Client: My starting design is a 79-residue minibinder against a PD-(D/E)XK endonuclease-like domain-containing protein from Lysinibacillus.

Target: MVDLIDASNQLHHFVEQTYGEKVNIHKEFPIHIKLNNQKAFGLVDYLIELSNGWIIIDHKTFPGREELWEEHAVSHLPQFQIYAHALEVTSQKPVLEAWTHMPIVGEMMHFGQSDLVISDSIVYSN

Starting design: SDDELKRRYRALMRESRSLPGFSPEEVDAFAEELVRVARELRRRGLPPVARRVPLHPLDRSASPRARAAWAEFRAILRQ

Computed backbone of the complex, before any changes:
């Protein structure tokens, strides 16, 4: 219980130090996804709104050994790419970077803007 | 070797969980070592390992040395 409270406080401090105090934060933010004429609905766990773009944070608990955590985080990168594309289309602002928050271990996993470019294979796969 | 560098970086990530108990000098040393290892991982083309980032923000406790190291570390991540 105390560790979970500490994890939430640590994320709050990380966001303030990285992006400033009083940034506009949306939780469970709905997005509409359109790929290959199919529509879907998604929820962004934690979304930071900046004047020049967006920051996505997604919370994950990874099973297994520490050596596998990076592989697991990277396996979810297509989701970040789809969400970044949807946000950019609807808002006309890019997603600047994304983070996987690992609250149990107390770490972040970073994905830069170049990581967030959606591949043509995802867009045109159907 | 690349494997030794990756193991060193993982060890730094584990150490970062104890940062609230570090002296200012220990924080400075940690931050500077983190930058050295992250820079070398980037130079060798090993960016997936360098994606892991300490959640504890060093710059809140910071000497000018630690703040400068964190700024450089952030710049390495964004390359």
């Amino acid at each position: 219980m105390v560790d979970l409270i500490d994890a939430s406080n640590q994320l709050h401090h990380f966001v303030e130090q990285t992006y400033g105090e009083k940034v506009n934060i949306h939780k469970e933010f709905p997005i509409h996804i359109k790929l290959n004429n199919q529509k879907a609905f998604g929820l962004v766990d934690y979304l930071i709104e900046l004047s020049n773009g967006w920051i996505i944070i997604d919370h994950k608990t990874f099973p297994g050994r520490e050596e596998l955590w990076e592989e697991h985080a990277v396996s979810h990168l297509p989701q970040f790419q789809i969400y970044a594309h949807a946000l950019e289309v609807t808002s006309q602002k890019p997603v600047l970077e994304a983070w996987t928050h690992m609250p149990i271990v107390g770490e972040m996993m970073h994905f830069g803007q170049s990581d967030l470019v959606i591949s043509d294979s995802i867009v045109y796969s159907n | 070797s690349d494997d030794e560098l990756k193991r060193r970086y993982r060890a730094l990530m584990r150490e970062s969980r104890s940062l609230p108990g570090f002296s200012p000098e220990e924080v400075d040393a940690f931050a500077e070592e983190l930058v050295r290892v992250a820079r070398e991982l980037r130079r060798r083309g090993l960016p997936p390992v360098a994606r892991r980032v300490p959640l504890h923000p060093l710059d809140r406790s910071a000497s000018p040395r630690a703040r400068a190291a964190w700024a450089e570390f952030r710049a390495i991540l964004r390359q």

How does it sit?

Consultant: Every structure and binding outcome here is computed, not measured. Binder R51 and V53 pair backbone to backbone with target strand residues H110 and M108. Binder L55 lies among target Q10, F14 and M108, while binder arginines form salt bridges with target E66, E97, E107 and D115.

Client: What does M13E+R74E do? Binder M13 rests on target E107, and R74 grazes target T18.

Consultant: The predicted effect is strongly negative, and the mutant has no reliable placement. A glutamate beside target E107 may be repelled, but neither mutation is tested alone.

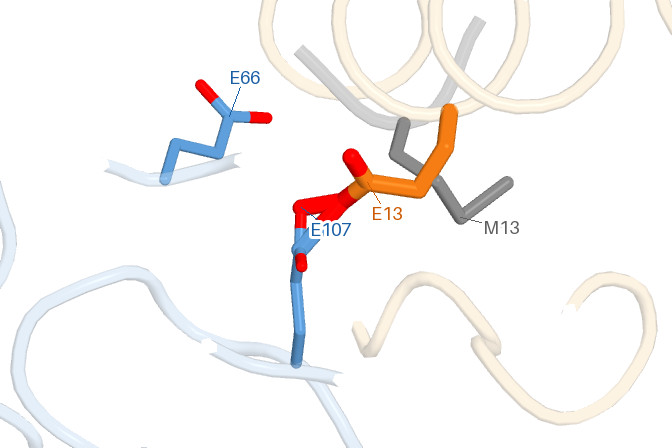
M13E near target E66 and E107, with the old side chain gray, the new one orange and target residues blue. Here and below, any dashes link polar atoms that lie close in one sampled model; a bond that most other predictions lack is treated as absent in the text.

Client: And P47R+L77V? Binder P47 has no stable contact, and L77 leans on target H110.

Consultant: It comes out ahead in the prediction and becomes the best design so far. R47 finds no lasting partner, while V77 keeps the packing and adds a backbone hydrogen bond to target H110. The smaller side chain may let its helix settle better, though either mutation could be responsible.

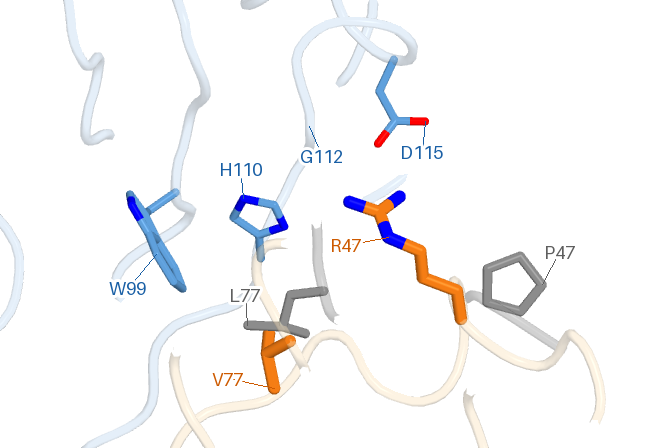
P47R+L77V with target W99, H110, G112 and D115.

Client: On that design, what about R17Q+R74Y? Binder R17 pairs with target E107, and R74 contacts target F14 and Q17.

Consultant: This is expected to reduce affinity greatly. The new glutamine bonds to the backbone of target V105 but loses the salt bridge. The tyrosine still meets target F14 but drops the hydrogen bond to target Q17. Either loss could matter.

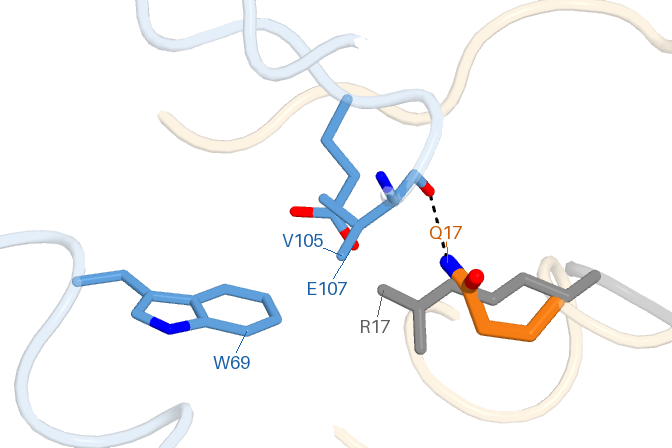
R17Q with target W69, V105 and E107.

Client: Binder loop residue H56 only brushes target Q10 and G106. How does H56N fare?

Consultant: It falls far behind in the prediction, with no dependable binding position. The histidine's faint contacts don't explain that.

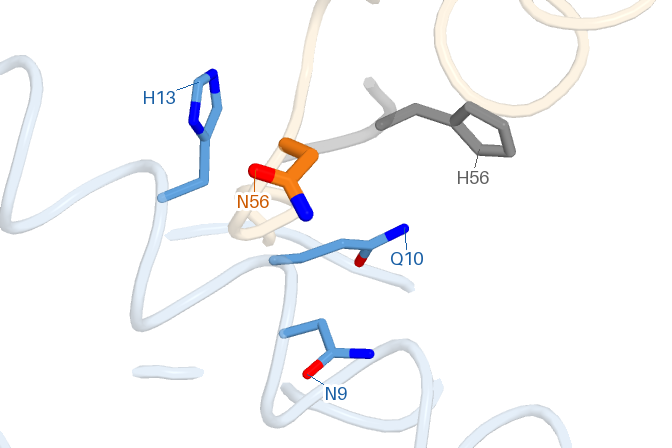
H56N laid onto the earlier design's pose, with target N9, Q10 and H13.

Client: What about V53W? This binder strand residue sits against target W99 and pairs with the backbone of target M108.

Consultant: The predicted effect is very negative, and no convincing complex emerges. Tryptophan is probably too bulky to fit while the backbones stay within hydrogen-bonding distance.

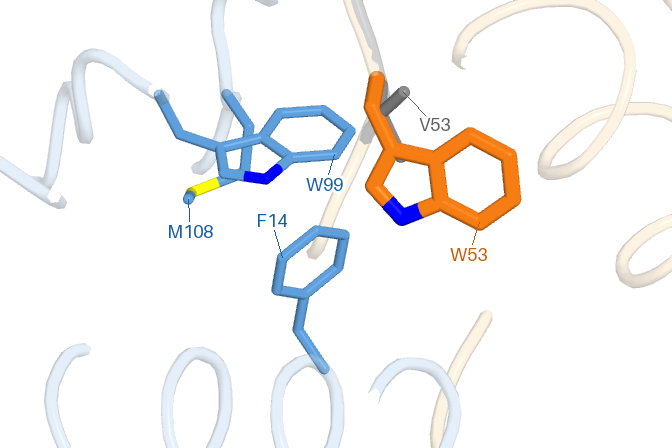
V53W with target F14, W99 and M108.

Client: And L55R? Binder L55 nestles among target Q10, F14, G106, E107 and M108.

Consultant: Affinity is expected to drop sharply, and the binder's placement becomes uncertain. A long, charged side chain may be hard to accommodate in this partly nonpolar site.

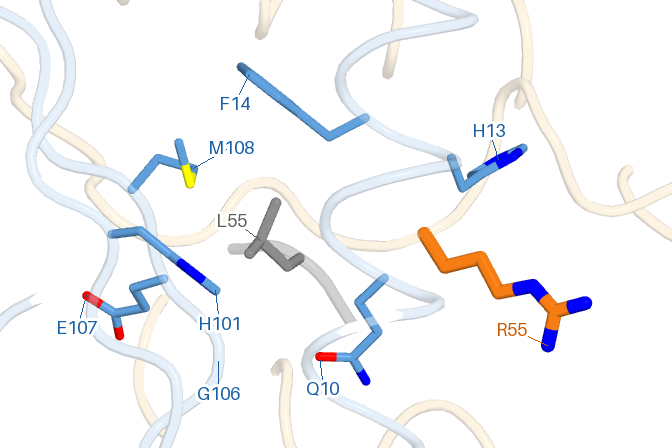
L55R laid onto the earlier design's pose, with target Q10, F14, H101, G106 and M108.

Client: How about R14K+V77M? Binder R14 skims target E66, and V77 both packs against and hydrogen-bonds to target H110.

Consultant: The mutant comes out far behind in the prediction. K14 remains marginal, and M77 keeps the backbone bond without the packing. Binder R51 also loses a salt bridge to target E70. Methionine may fit less snugly than valine, but its share is not isolated.

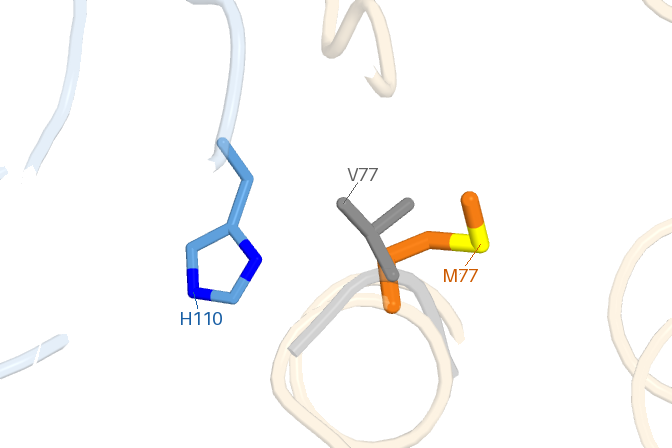
V77M beside target H110.

Client: What happens with R51L? Binder R51 forms salt bridges with target E70 and D115 and lies along target M109, H110 and F111.

Consultant: The predicted effect is negative. Leucine retains only the backbone pairing with target H110. Arginine's reach and charge probably let it cover the strand and engage the nearby acids together.

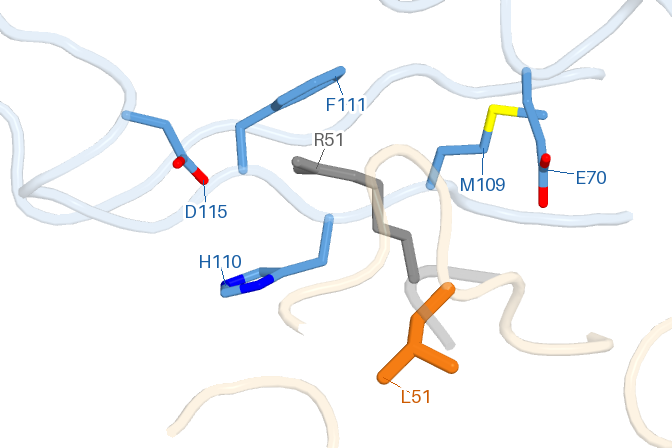
R51L with target E70, M109, H110, F111 and D115.

Client: And R14Y+H56N? Binder R14 lightly touches target E66, as H56 does target Q10 and G106.

Consultant: A large reduction in affinity is expected. Both new residues remain at the fringe, while binder R47 gains a salt bridge to target D115 and R51 loses its bridge to target E70. These shifts don't readily explain so large a drop.

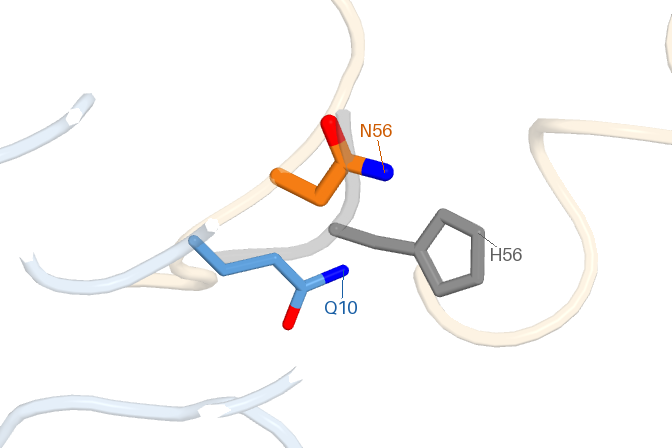
H56N beside target Q10.

Client: What does R74L do? Binder R74 rests on target F14 and hydrogen-bonds to target Q17.

Consultant: It is expected to enhance affinity, making this the best design so far. Leucine merely grazes target T18, but binder R10 and R47 gain salt bridges to target E70 and D115, respectively, while R51 loses its bridge to target E70. The benefit may be indirect, through a shift in how the binder sits.

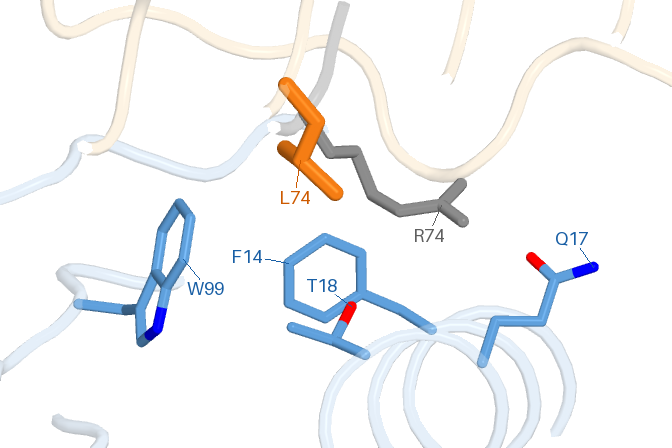
R74L with target F14, Q17, T18 and W99.

Client: From there, what about V77T? Binder V77 still has its packing and backbone bond with target H110.

Consultant: That comes out behind in the prediction. Threonine preserves the bond but loses the packing. Since it resembles valine in shape, this position likely prefers a nonpolar surface to a hydroxyl.

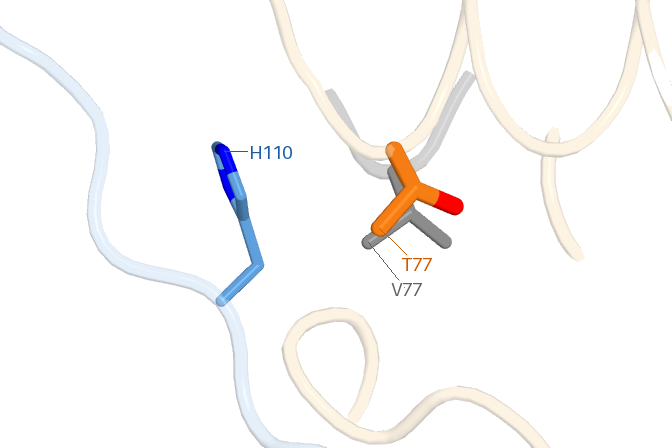
V77T beside target H110.

Client: And P48G+H56N? Binder P48 just reaches target E70 and V74, and H56 now has no consistent contact.

Consultant: The predicted effect is positive, and both mutations join the best design so far. G48 hardly meets the target, while N56 hydrogen-bonds to the backbone of target Q10 and lies against target H13 and F14. Given its earlier results, asparagine seems to depend on context. Glycine's flexibility, the inherited L74, or both may help it reach that helix.

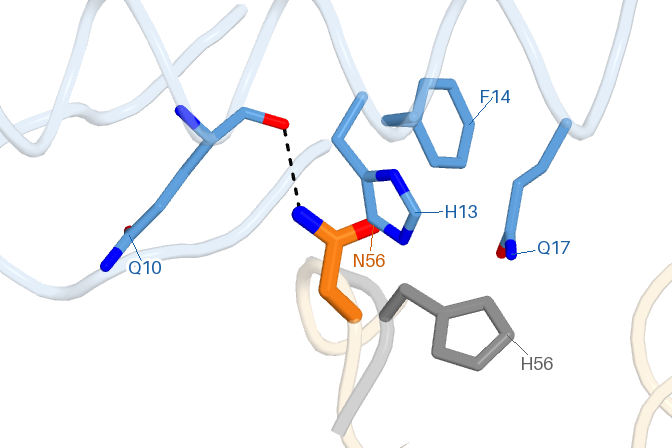
H56N with target Q10, H13, F14 and Q17.

Client: How does R78S fare? Binder R78 pairs with target E97 and lies against target W99 and H110.

Consultant: It lands far behind in the prediction. Serine scarcely reaches target E97 and H110, and is probably too short to replace the ring packing, with no charge for the salt bridge.

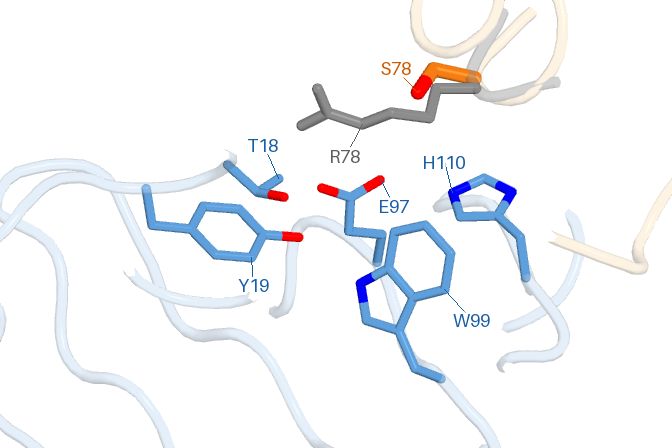
R78S with target T18, Y19, E97, W99 and H110.

Client: What about R52Y? Binder R52 makes salt bridges with target E66, E70 and E107 and touches target W69 and M109.

Consultant: The predicted effect is strongly negative. Tyrosine contacts target W69, M102 and M109 and bonds to the W69 backbone, but the salt bridges vanish. This acidic patch apparently needs positive charge more than an aromatic ring.

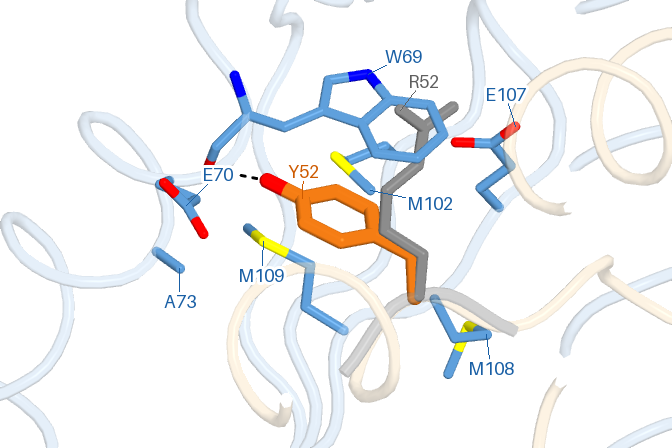
R52Y with target W69, E70, M102, E107 and M109.

Client: And L55Q? Binder L55 contacts target Q10, F14, G106 and M108, with a backbone bond to G106.

Consultant: Predicted affinity is about unchanged, so leucine stays. Glutamine keeps those contacts and adds a hydrogen bond to target H101. Considering L55R too, the site seems to tolerate polarity in a neutral side chain of moderate size.

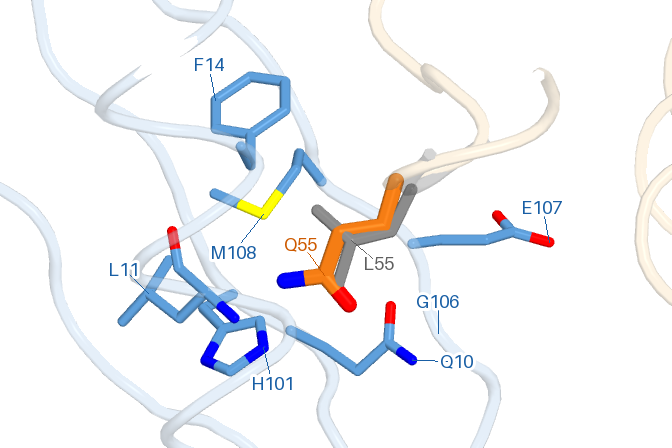
L55Q with target Q10, F14, H101, G106 and M108.

Client: What of V53L+N56D? Binder V53 touches target W99 and M108, and N56 engages target Q10, H13 and F14.

Consultant: The pair is expected to reduce affinity severely. L53 keeps valine's contacts. D56 hydrogen-bonds to target H13 but loses the bond to the target Q10 backbone and the contact with target F14. Aspartate's side chain cannot donate a hydrogen bond as asparagine's does, which may be the cause, although leucine's bulk could contribute.

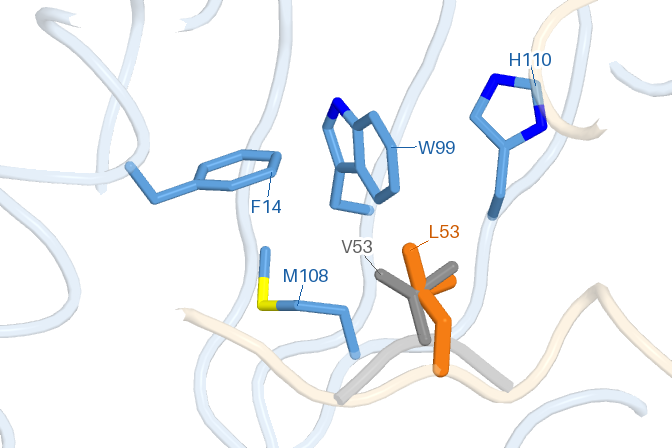
V53L with target F14, W99, M108 and H110.

Client: Which design is best overall?

Consultant: The one carrying P47R+P48G+H56N+R74L+L77V. It comes out far ahead of the start in the prediction, with a confidently modelled interface.

Final design: SDDELKRRYRALMRESRSLPGFSPEEVDAFAEELVRVARELRRRGLRGVARRVPLNPLDRSASPRARAAWAEFLAIVRQ

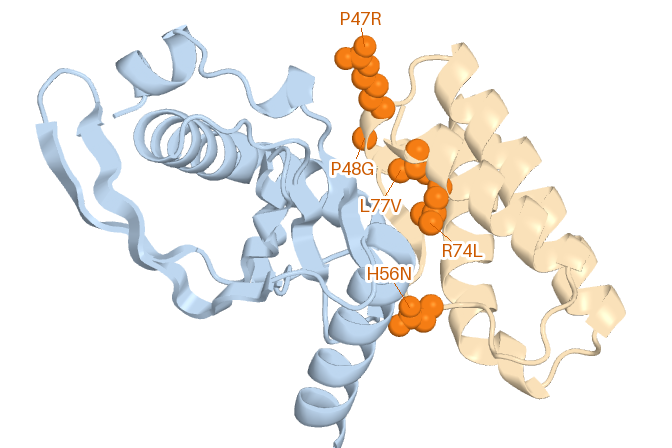
The whole final complex, with the target pale blue, the binder pale orange and side chains that differ from the start as orange spheres.

Client: So what does this target want from a binder?

Consultant: The predictions favor backbone pairing from binder positions 51, 53 and 55 to target H110, M108 and G106, surrounded by arginines that both pack and meet acids. Binder R51 serves target D115, R52 the target's E66, E70 and E107, and R78 target E97.

They also favor compact valines at binder 53 and 77, leucine or glutamine at 55, and leucine over arginine at 74. Asparagine at 56 is favored only in the design that also has G48 and L74. They disfavor replacing those three arginines with neutral residues, and placing great bulk at 53, a long charged side chain at 55 or a hydroxyl at 77.